Binder variants against a bacterial DUF4258 domain-containing protein

Target, DUF4258 domain-containing protein: MKRIRLSTHACEQALERGATEAEAEEAIRKGSREPATRGREMCRYNFVFNRTWQGKRYSIKQVAPVIKEEANEIVVITVYTFYF

Starting binder and first template: NFEFEFKPVDPDLPPSEKMVQRAKQANEFIFRVREELSGADRREYNALQPEYAEAGPAVSQAMEEEGPEAAARTFGDIFSRVVTRLREVLARR

The two are predicted to dock like this:
């Protein structure tokens, strides 16, 4: 299993958007994958949330890391989240 | 062979909880299918993932336009389609 590395920027984006590094890693290892621009991939994984985010209640938090898969590691470029 | 049994979702649950229960099973099913595939079948699995990924925006729109029951129904419809297509991929391996 390749090592996953979050850049400092990816860590900051995850925190700002309500995702942990562990959630980003789980989304990469177990989630869906789809092509993104510039030879990158977007992963997606739907976590049970059932909590409030920015004043609204949501059932699911989807964590979507954008990655660049290299020979020896997976580099996380940024992390998006979607609540619903 | 591949075996995955979906548990019935309790019809008395609120729509949001029905959606949560379906999402838990969807995540596990998708992961289990991914583990069963390799080579060209794995690439076909990957090509089908955008439909599942589009569930979030579609559910949010249904919630805003029609409410929680429509949101849960929308998620269920998308999930059912993804399951059907992934079972077809498994059947062809």
């Amino acid at each position: 299993m390749k090592r996953i590395r979050l850049s400092t920027h990816a860590c900051e984006q995850a925190l700002e958007r309500g995702a942990t590094e562990a959630e980003a890693e789980e989304a990469i290892r177990k989630g869906s994958r789809e092509p993104a621009t510039r030879g990158r991939e977007m992963c997606r994984y739907n976590f049970v949330f059932n909590r409030t985010w920015q004043g609204k209640r949501y059932s699911i938090k989807q964590v979507a890391p954008v990655i660049k898969e290299e020979a020896n590691e997976i580099v996380v470029i940024t992390v998006y989240t979607f609540y619903f | 062979n591949f075996e995955f049994e979906f548990k019935p979702v309790d019809p008395d649950l609120p729509p949001s909880e029905k959606m949560v229960q379906r999402a838990k099973q969807a995540n596990e099913f998708i992961f289990r299918v991914r583990e069963e595939l390799s080579g060209a079948d794995r690439r076909e699995y990957n090509a089908l993932q955008p439909e599942y990924a589009e569930a979030g925006p579609a559910v949010s729109q249904a919630m805003e336009e029609e409410g929680p029951e429509a949101a849960a129904r929308t998620f269920g419809d998308i999930f059912s389609r993804v399951v059907t297509r992934l079972r077809e991929v498994l059947a062809r391996r």

Nothing here comes from an assay: all structures and all effects on binding are a model's predictions.

Candidate 1. Taken as a whole, the N27L/A53Q variant is predicted to bind the target less tightly than the template. In the template, binder N27 on helix 1 rests against target Y45 and hydrogen-bonds to the backbone of target N46, while binder A53 on helix 2 touches target R44. The variant cannot be placed reliably. A leucine side chain cannot make that hydrogen bond, a plausible cost, but neither swap is isolated. The template stays.

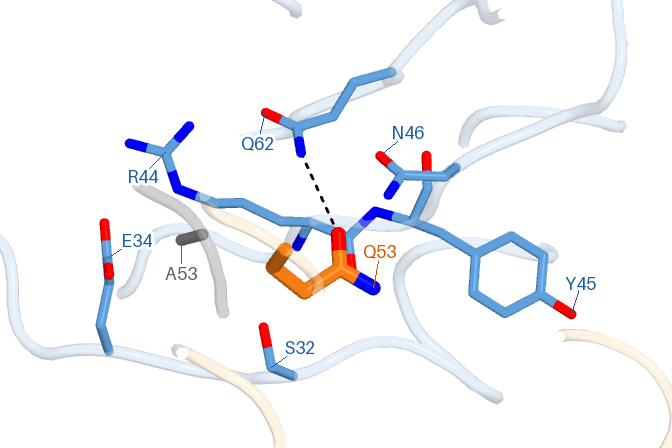
A53Q near target R44, Y45 and N46, with the old side chain in gray, the new one in orange and target residues in blue. Each close-up shows one of several predicted models, with close polar atoms joined by dashes; the text counts only contacts that most of the models share.

Candidate 2. M63K leaves the binder's predicted hold on the target looser than the template's. Binder M63, on helix 2, has no stable contact with the target, and the lysine variant has no dependable pose, so the contacts do not explain the loss. M63 is kept.

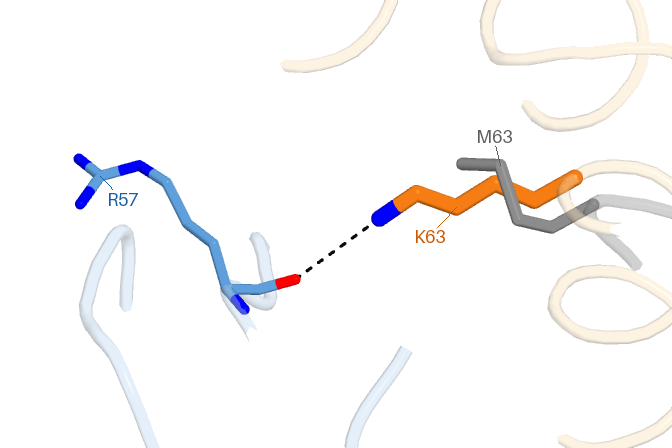
M63K shown with target R57.

Candidate 3. With the template as the baseline, S16E/A23E/F31S/R73L lowers predicted affinity. On binder helix 1, S16 and A23 graze target S59 and I60 respectively, and F31 lies against target K30. Binder R73, on helix 3, makes no lasting contact. The variant's placement is uncertain. A charged glutamate beside hydrophobic target I60 could be costly, though any of the swaps may contribute. None is retained.

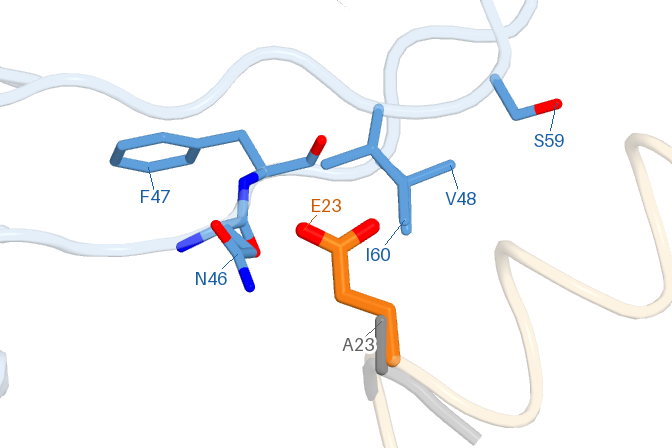
A23E near target V48, S59 and I60, with the variant laid onto the template's pose.

Candidate 4. F31E/A53G/S60A versus the template: predicted binding is better. Binder E31 keeps the phenylalanine's packing against target K30 and adds a hydrogen bond to target Y45. Binder G53 trades alanine's packing on target R44 for a backbone hydrogen bond to it, while position 60 on helix 2 still only brushes target Y83 and F84. Binder A23 also settles against target N46 and I60, although binder Q49 leaves target S32. The new polar contacts may account for the gain, but no swap is tested separately. This becomes the template.

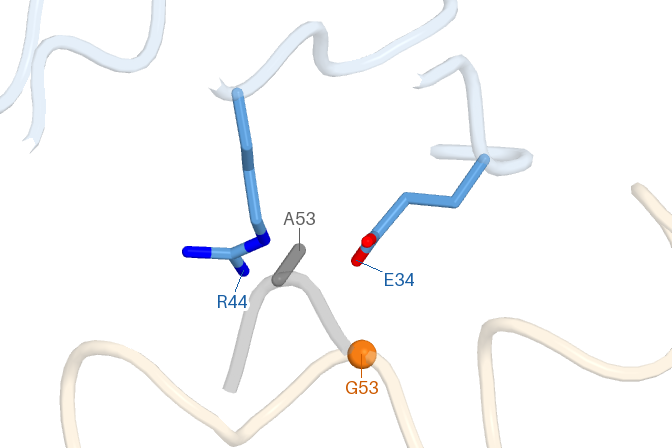
A53G near target E34 and R44, with the old binder laid onto the new pose.

Candidate 5. Taken alone, M63K is expected to bind the target less tightly than the new template. Here binder M63 leans on target F84, and the lysine variant finds no reliable pose. Methionine suits an aromatic neighbor, but lysine also fares worse in candidate 2, where that contact is absent, so lost packing is at most a partial explanation. The swap is dropped.

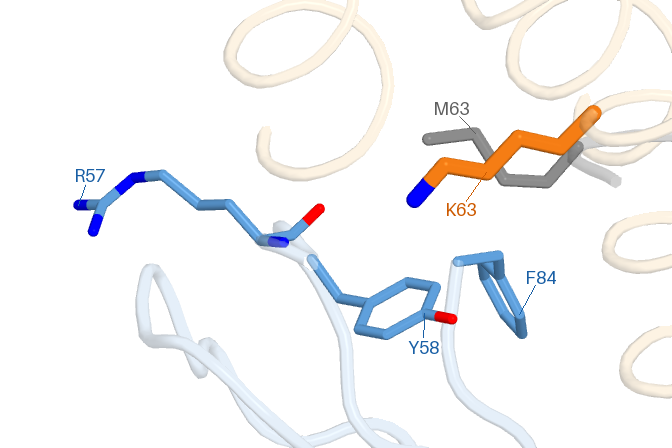
M63K near target R57, Y58 and F84, with the variant laid onto the template's pose.

Candidate 6. E54N leaves the modelled hold on the target far tighter than the template's. Binder E54, on helix 2, has no steady partner, and N54 only skims target R44. Elsewhere, binder M63 gains packing against target Y58. Removing a negative charge in the neighborhood of target E34 may help, but these modest contact changes do not explain so large a gain. N54 enters the template.

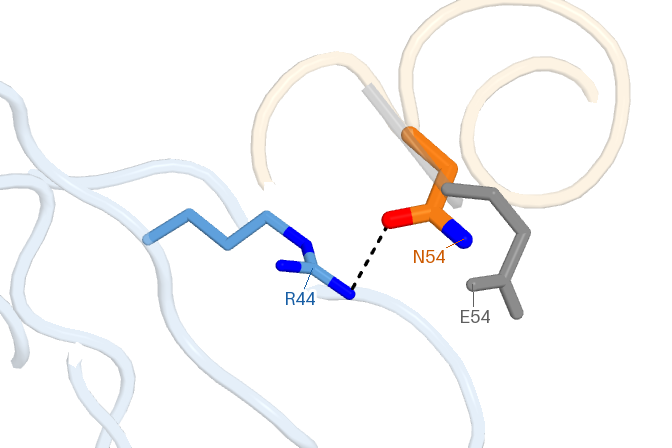
E54N shown with target R44.

Candidate 7. Against the template baseline, G53A sharply lowers computed affinity. In this template binder G53 no longer has a persistent target contact, and alanine scarcely reaches target R44. The added methyl group might alter how helix 2 sits, but the contacts give no clear reason for the size of the drop. G53 stays.

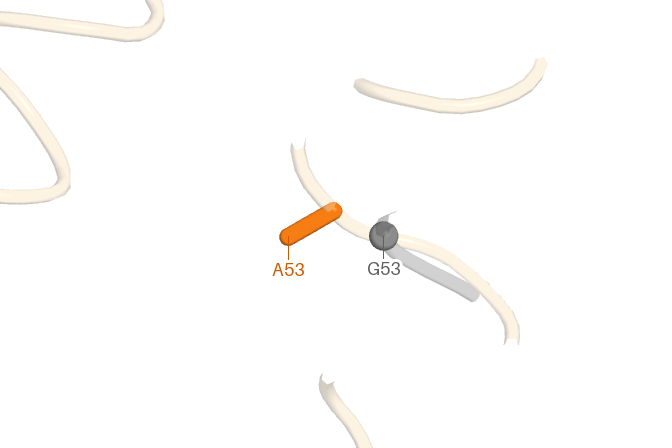
G53A, with no target residue close enough to be drawn.

Candidate 8. V20S/N54Y versus the template: predicted binding is far worse. Binder V20, on helix 1, packs against target V48, and binder N54 lightly touches target R44. The variant yields no trustworthy pose. Serine offers less hydrophobic surface than valine, and tyrosine is much bulkier than asparagine, so either could be responsible. Both are set aside.

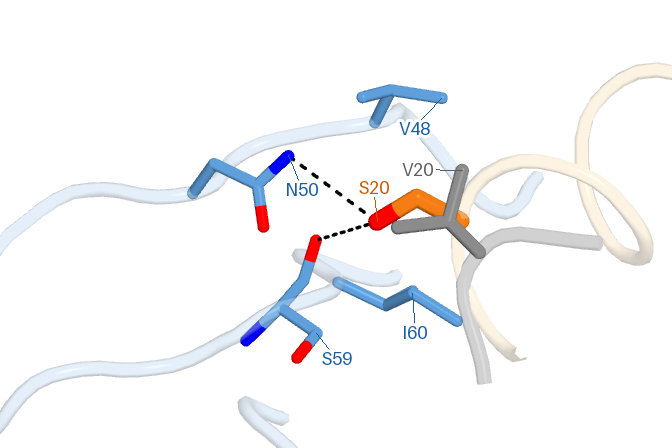
V20S near target V48, N50, S59 and I60.

Candidate 9. Taken as a whole, the Q49N/G53Q/N54R/F79V variant is predicted to bind more tightly than the template. The pose shifts. Where glycine had no steady contact, binder Q53 lies against target S32, R44 and Y45, hydrogen-bonds to the target N46 backbone, and bonds through its own backbone to target Q62. Binder R54 forms a salt bridge with target E34, though it sits near the like charge of target R44. Binder position 49 moves from target E34 to S32, binder V20 slides from target V48 to N50 and S59, and position 79 on helix 3 stays off the interface.

Q53 looks central, but it is not isolated, and glutamine here also appears in the weaker-ranked candidate 1, so its setting probably matters. All four swaps join the template.

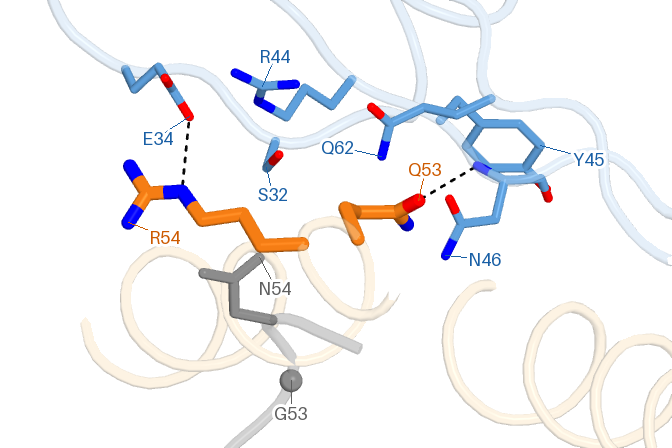
G53Q/N54R near target S32, E34, R44, Y45, N46 and Q62, with the old binder laid onto the new pose.

Candidate 10. K24Y/P50H/Q53L/R54K leaves the predicted hold looser than the template's. Binder Y24 meets target V48 as the lysine did, and binder H50 adds a hydrogen bond to target E34. Binder L53 packs broadly, but neither it nor binder Y52 now hydrogen-bonds to target N46, and binder K54 lacks the salt bridge to target E34. The likely reading is that the added contacts do not repay the lost polar ones. The template is unchanged.

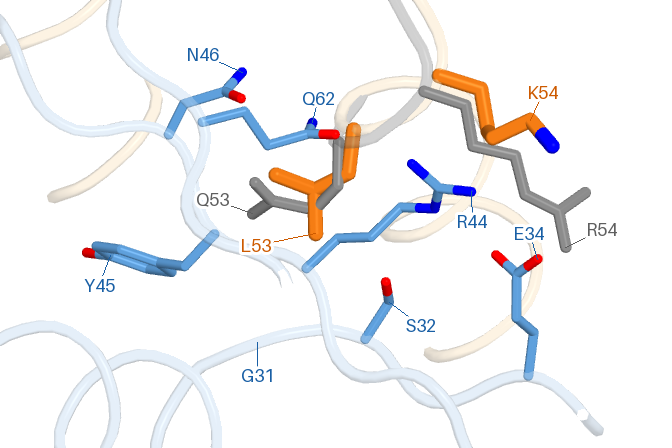
Q53L/R54K near target S32, E34, R44, Y45 and N46.

Candidate 11. With the template as the baseline, E17D/A23L/E31N greatly lowers predicted affinity. On binder helix 1, D17 gains a hydrogen bond to target N50, and N31 exchanges a salt bridge with target K30 for a hydrogen bond to target Y45. Binder L23 presses on target N46, F47 and V48 instead of I60, while binder S16 and V20 lose target S59 and binder M19 loses target F84. The larger leucine may displace the helix, though the lost salt bridge could matter too. Nothing is carried forward.

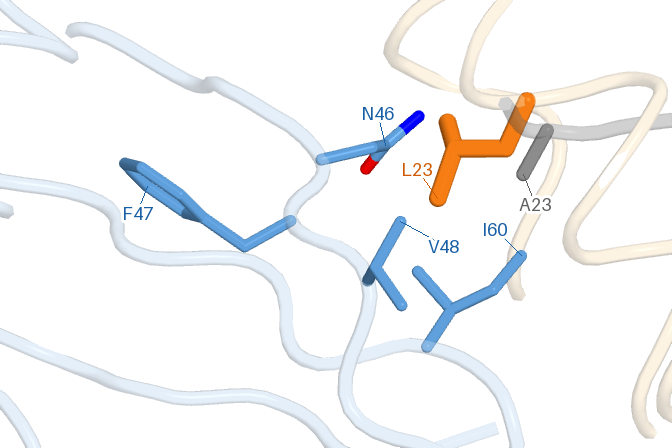
A23L near target N46, F47, V48 and I60.

Candidate 12. N49Q versus the template: modelled binding is worse. Binder N49 rests on target S32. The longer glutamine touches target G31 as well and hydrogen-bonds to the backbone of target K30 and S32. These added contacts do not explain the decline, a reminder that a busier interface need not rank higher. N49 remains.

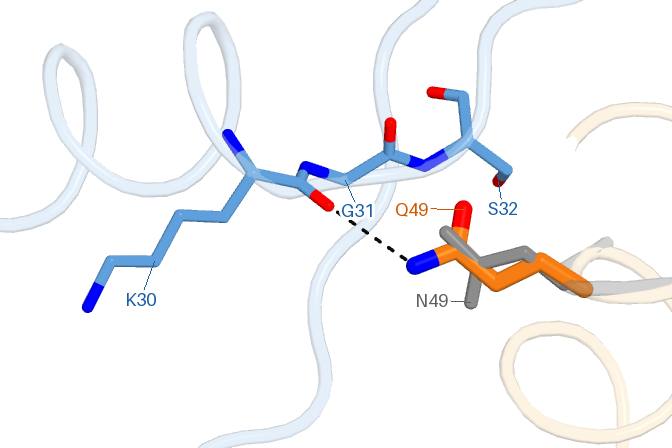
N49Q beside target K30, G31 and S32.

Candidate 13. Taken alone, the M19I variant is expected to bind less tightly than the template. Binder M19, on helix 1, spans target S59 and F84. Isoleucine contacts target S59 and I60 instead, and binder A23 and F75 both lose their packing on I60. The shorter, branched side chain seems to miss F84 and crowd its own neighbors away from the target. The template keeps methionine.

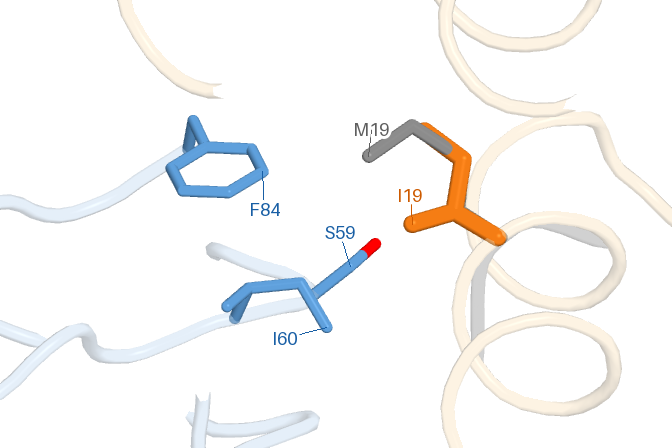
M19I near target S59, I60 and F84.

Candidate 14. M19I/V20S/Q53M/R54T leaves the computed hold far looser than the template's. Binder I19 again misses target F84, and binder S20 replaces valine's packing with a hydrogen bond to target N50. Binder M53 still touches target R44 and Y45 but loses S32 and the bond to the N46 backbone, while binder T54 has no stable partner. M19I is already unfavorable alone, and the other losses plausibly add to it. The template stands.

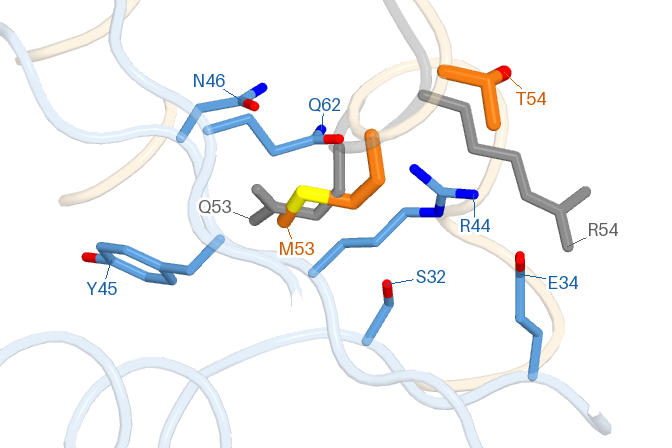
Q53M/R54T near target S32, E34, R44, Y45 and N46.

Candidate 15. Relative to the template, N49Q/R54N/R87N keeps predicted affinity at about baseline. Binder Q49 touches target G31 and S32 and bonds to the S32 backbone. Binder N54 gives up the salt bridge with target E34 for a hydrogen bond to target R44, and position 87 on helix 3 has no steady contact either way. Since N49Q alone is unfavorable, the other swaps appear to offset it, with R54N the likelier source. The variant is not adopted.

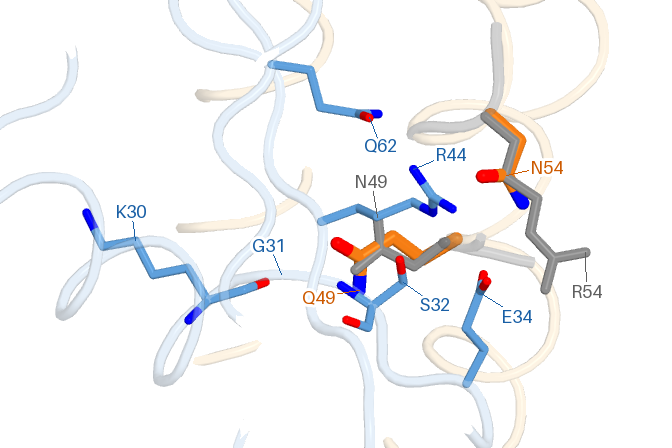
N49Q/R54N near target G31, S32, E34 and R44.

Candidate 16. P50R/R54N versus the template: predicted binding is better. Binder R50, on helix 2, sits against target S32 as the proline did. Binder N54 again exchanges the salt bridge to target E34 for a hydrogen bond to target R44, removing a positive charge from beside that arginine. A neutral amide may suit a spot flanked by opposite charges, in line with candidates 6 and 15, although the share due to R50 is unknown. Both swaps enter the template.

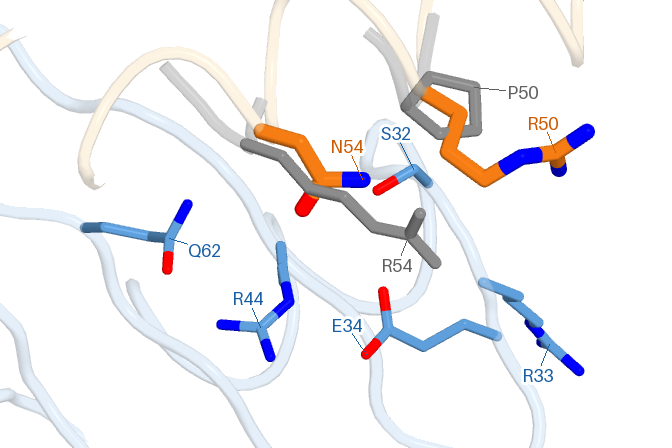
P50R/R54N near target S32, R33, E34 and R44.

Candidate 17. Taken as a whole, the A23L/R50E/N54D/F75H variant is predicted to bind far less tightly than the template. Binder E50 and D54 both bring negative charge close to target E34, and the hydrogen bond from position 54 to target R44 disappears. Binder L23 spreads over target N46, F47, V48 and I60, while binder Y52 loses target N46. On helix 3, F75 packs against target I60 and F84, whereas H75 merely grazes I60. Repulsion, crowding and lost hydrophobic packing may all contribute. The swaps are discarded.

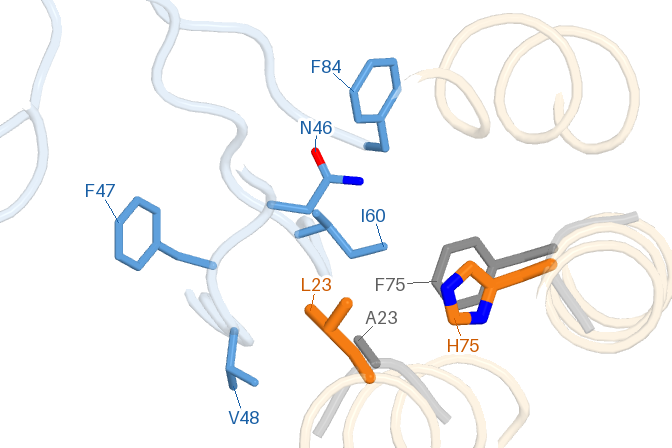
A23L/F75H near target N46, F47, V48, I60 and F84.

Candidate 18. K24W/R50Y/Q53I leaves the modelled hold much looser than the template's. Binder W24 gains packing on target V48, but binder Y50 only brushes target S32 and E34. Binder I53 loses target Y45 and the bond to the N46 backbone. Hydrogen bonds from binder N49, Y52 and N54 to target K30, N46 and R44, respectively, also vanish. Disruption of this polar network is a likely cause, though it cannot be assigned to one swap. The template is retained.

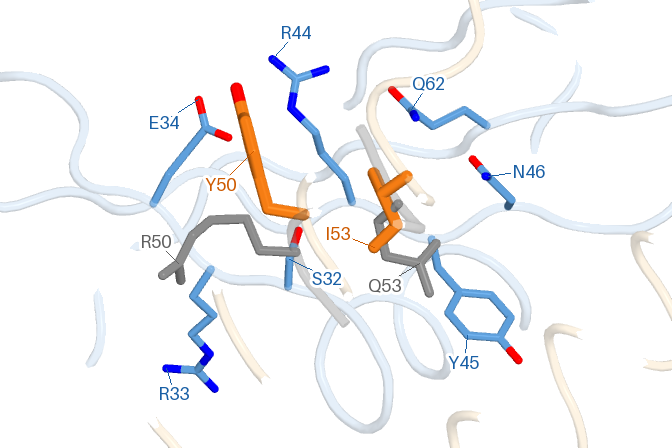
R50Y/Q53I near target S32, E34, R44, Y45 and N46.

The best design overall is candidate 16, which carries F31E/Q49N/P50R/A53Q/E54N/S60A/F79V relative to the start. It is predicted to bind far better than the starting binder, and its interface is modelled with confidence.

Final binder: NFEFEFKPVDPDLPPSEKMVQRAKQANEFIERVREELSGADRREYNALNREYQNAGPAVAQAMEEEGPEAAARTFGDIVSRVVTRLREVLARR

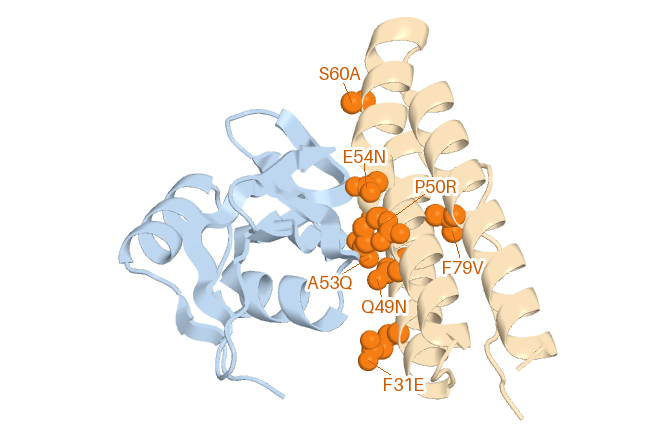
The whole final complex, with the target in pale blue, the binder in pale orange and side chains that differ from the start as orange spheres.

The predictions favor a binder that hydrogen-bonds to the target strand around R44 and N46. Binder N27 and Q53 offer amides to the N46 backbone, the backbones of binder Y52 and Q53 bond to target N46 and Q62, and neutral binder N54 bonds to target R44. Asparagine over glutamate at 54 is the one gain traced to a single swap. Nearby, binder E31, N49 and R50 cover target K30 and S32, with asparagine preferred to glutamine at 49.

They also favor hydrophobic packing around target S59, I60 and F84, supplied by a flexible methionine at binder 19, valine at 20 and 59, a small alanine at 23 and phenylalanine at 75. Single swaps argue against isoleucine at 19, lysine at 63 and alanine in place of glycine at 53. Combined swaps suggest, less firmly, avoiding larger residues at 23, serine at 20, histidine at 75, nonpolar replacements for Q53, and acidic side chains at 50 or 54 near target E34.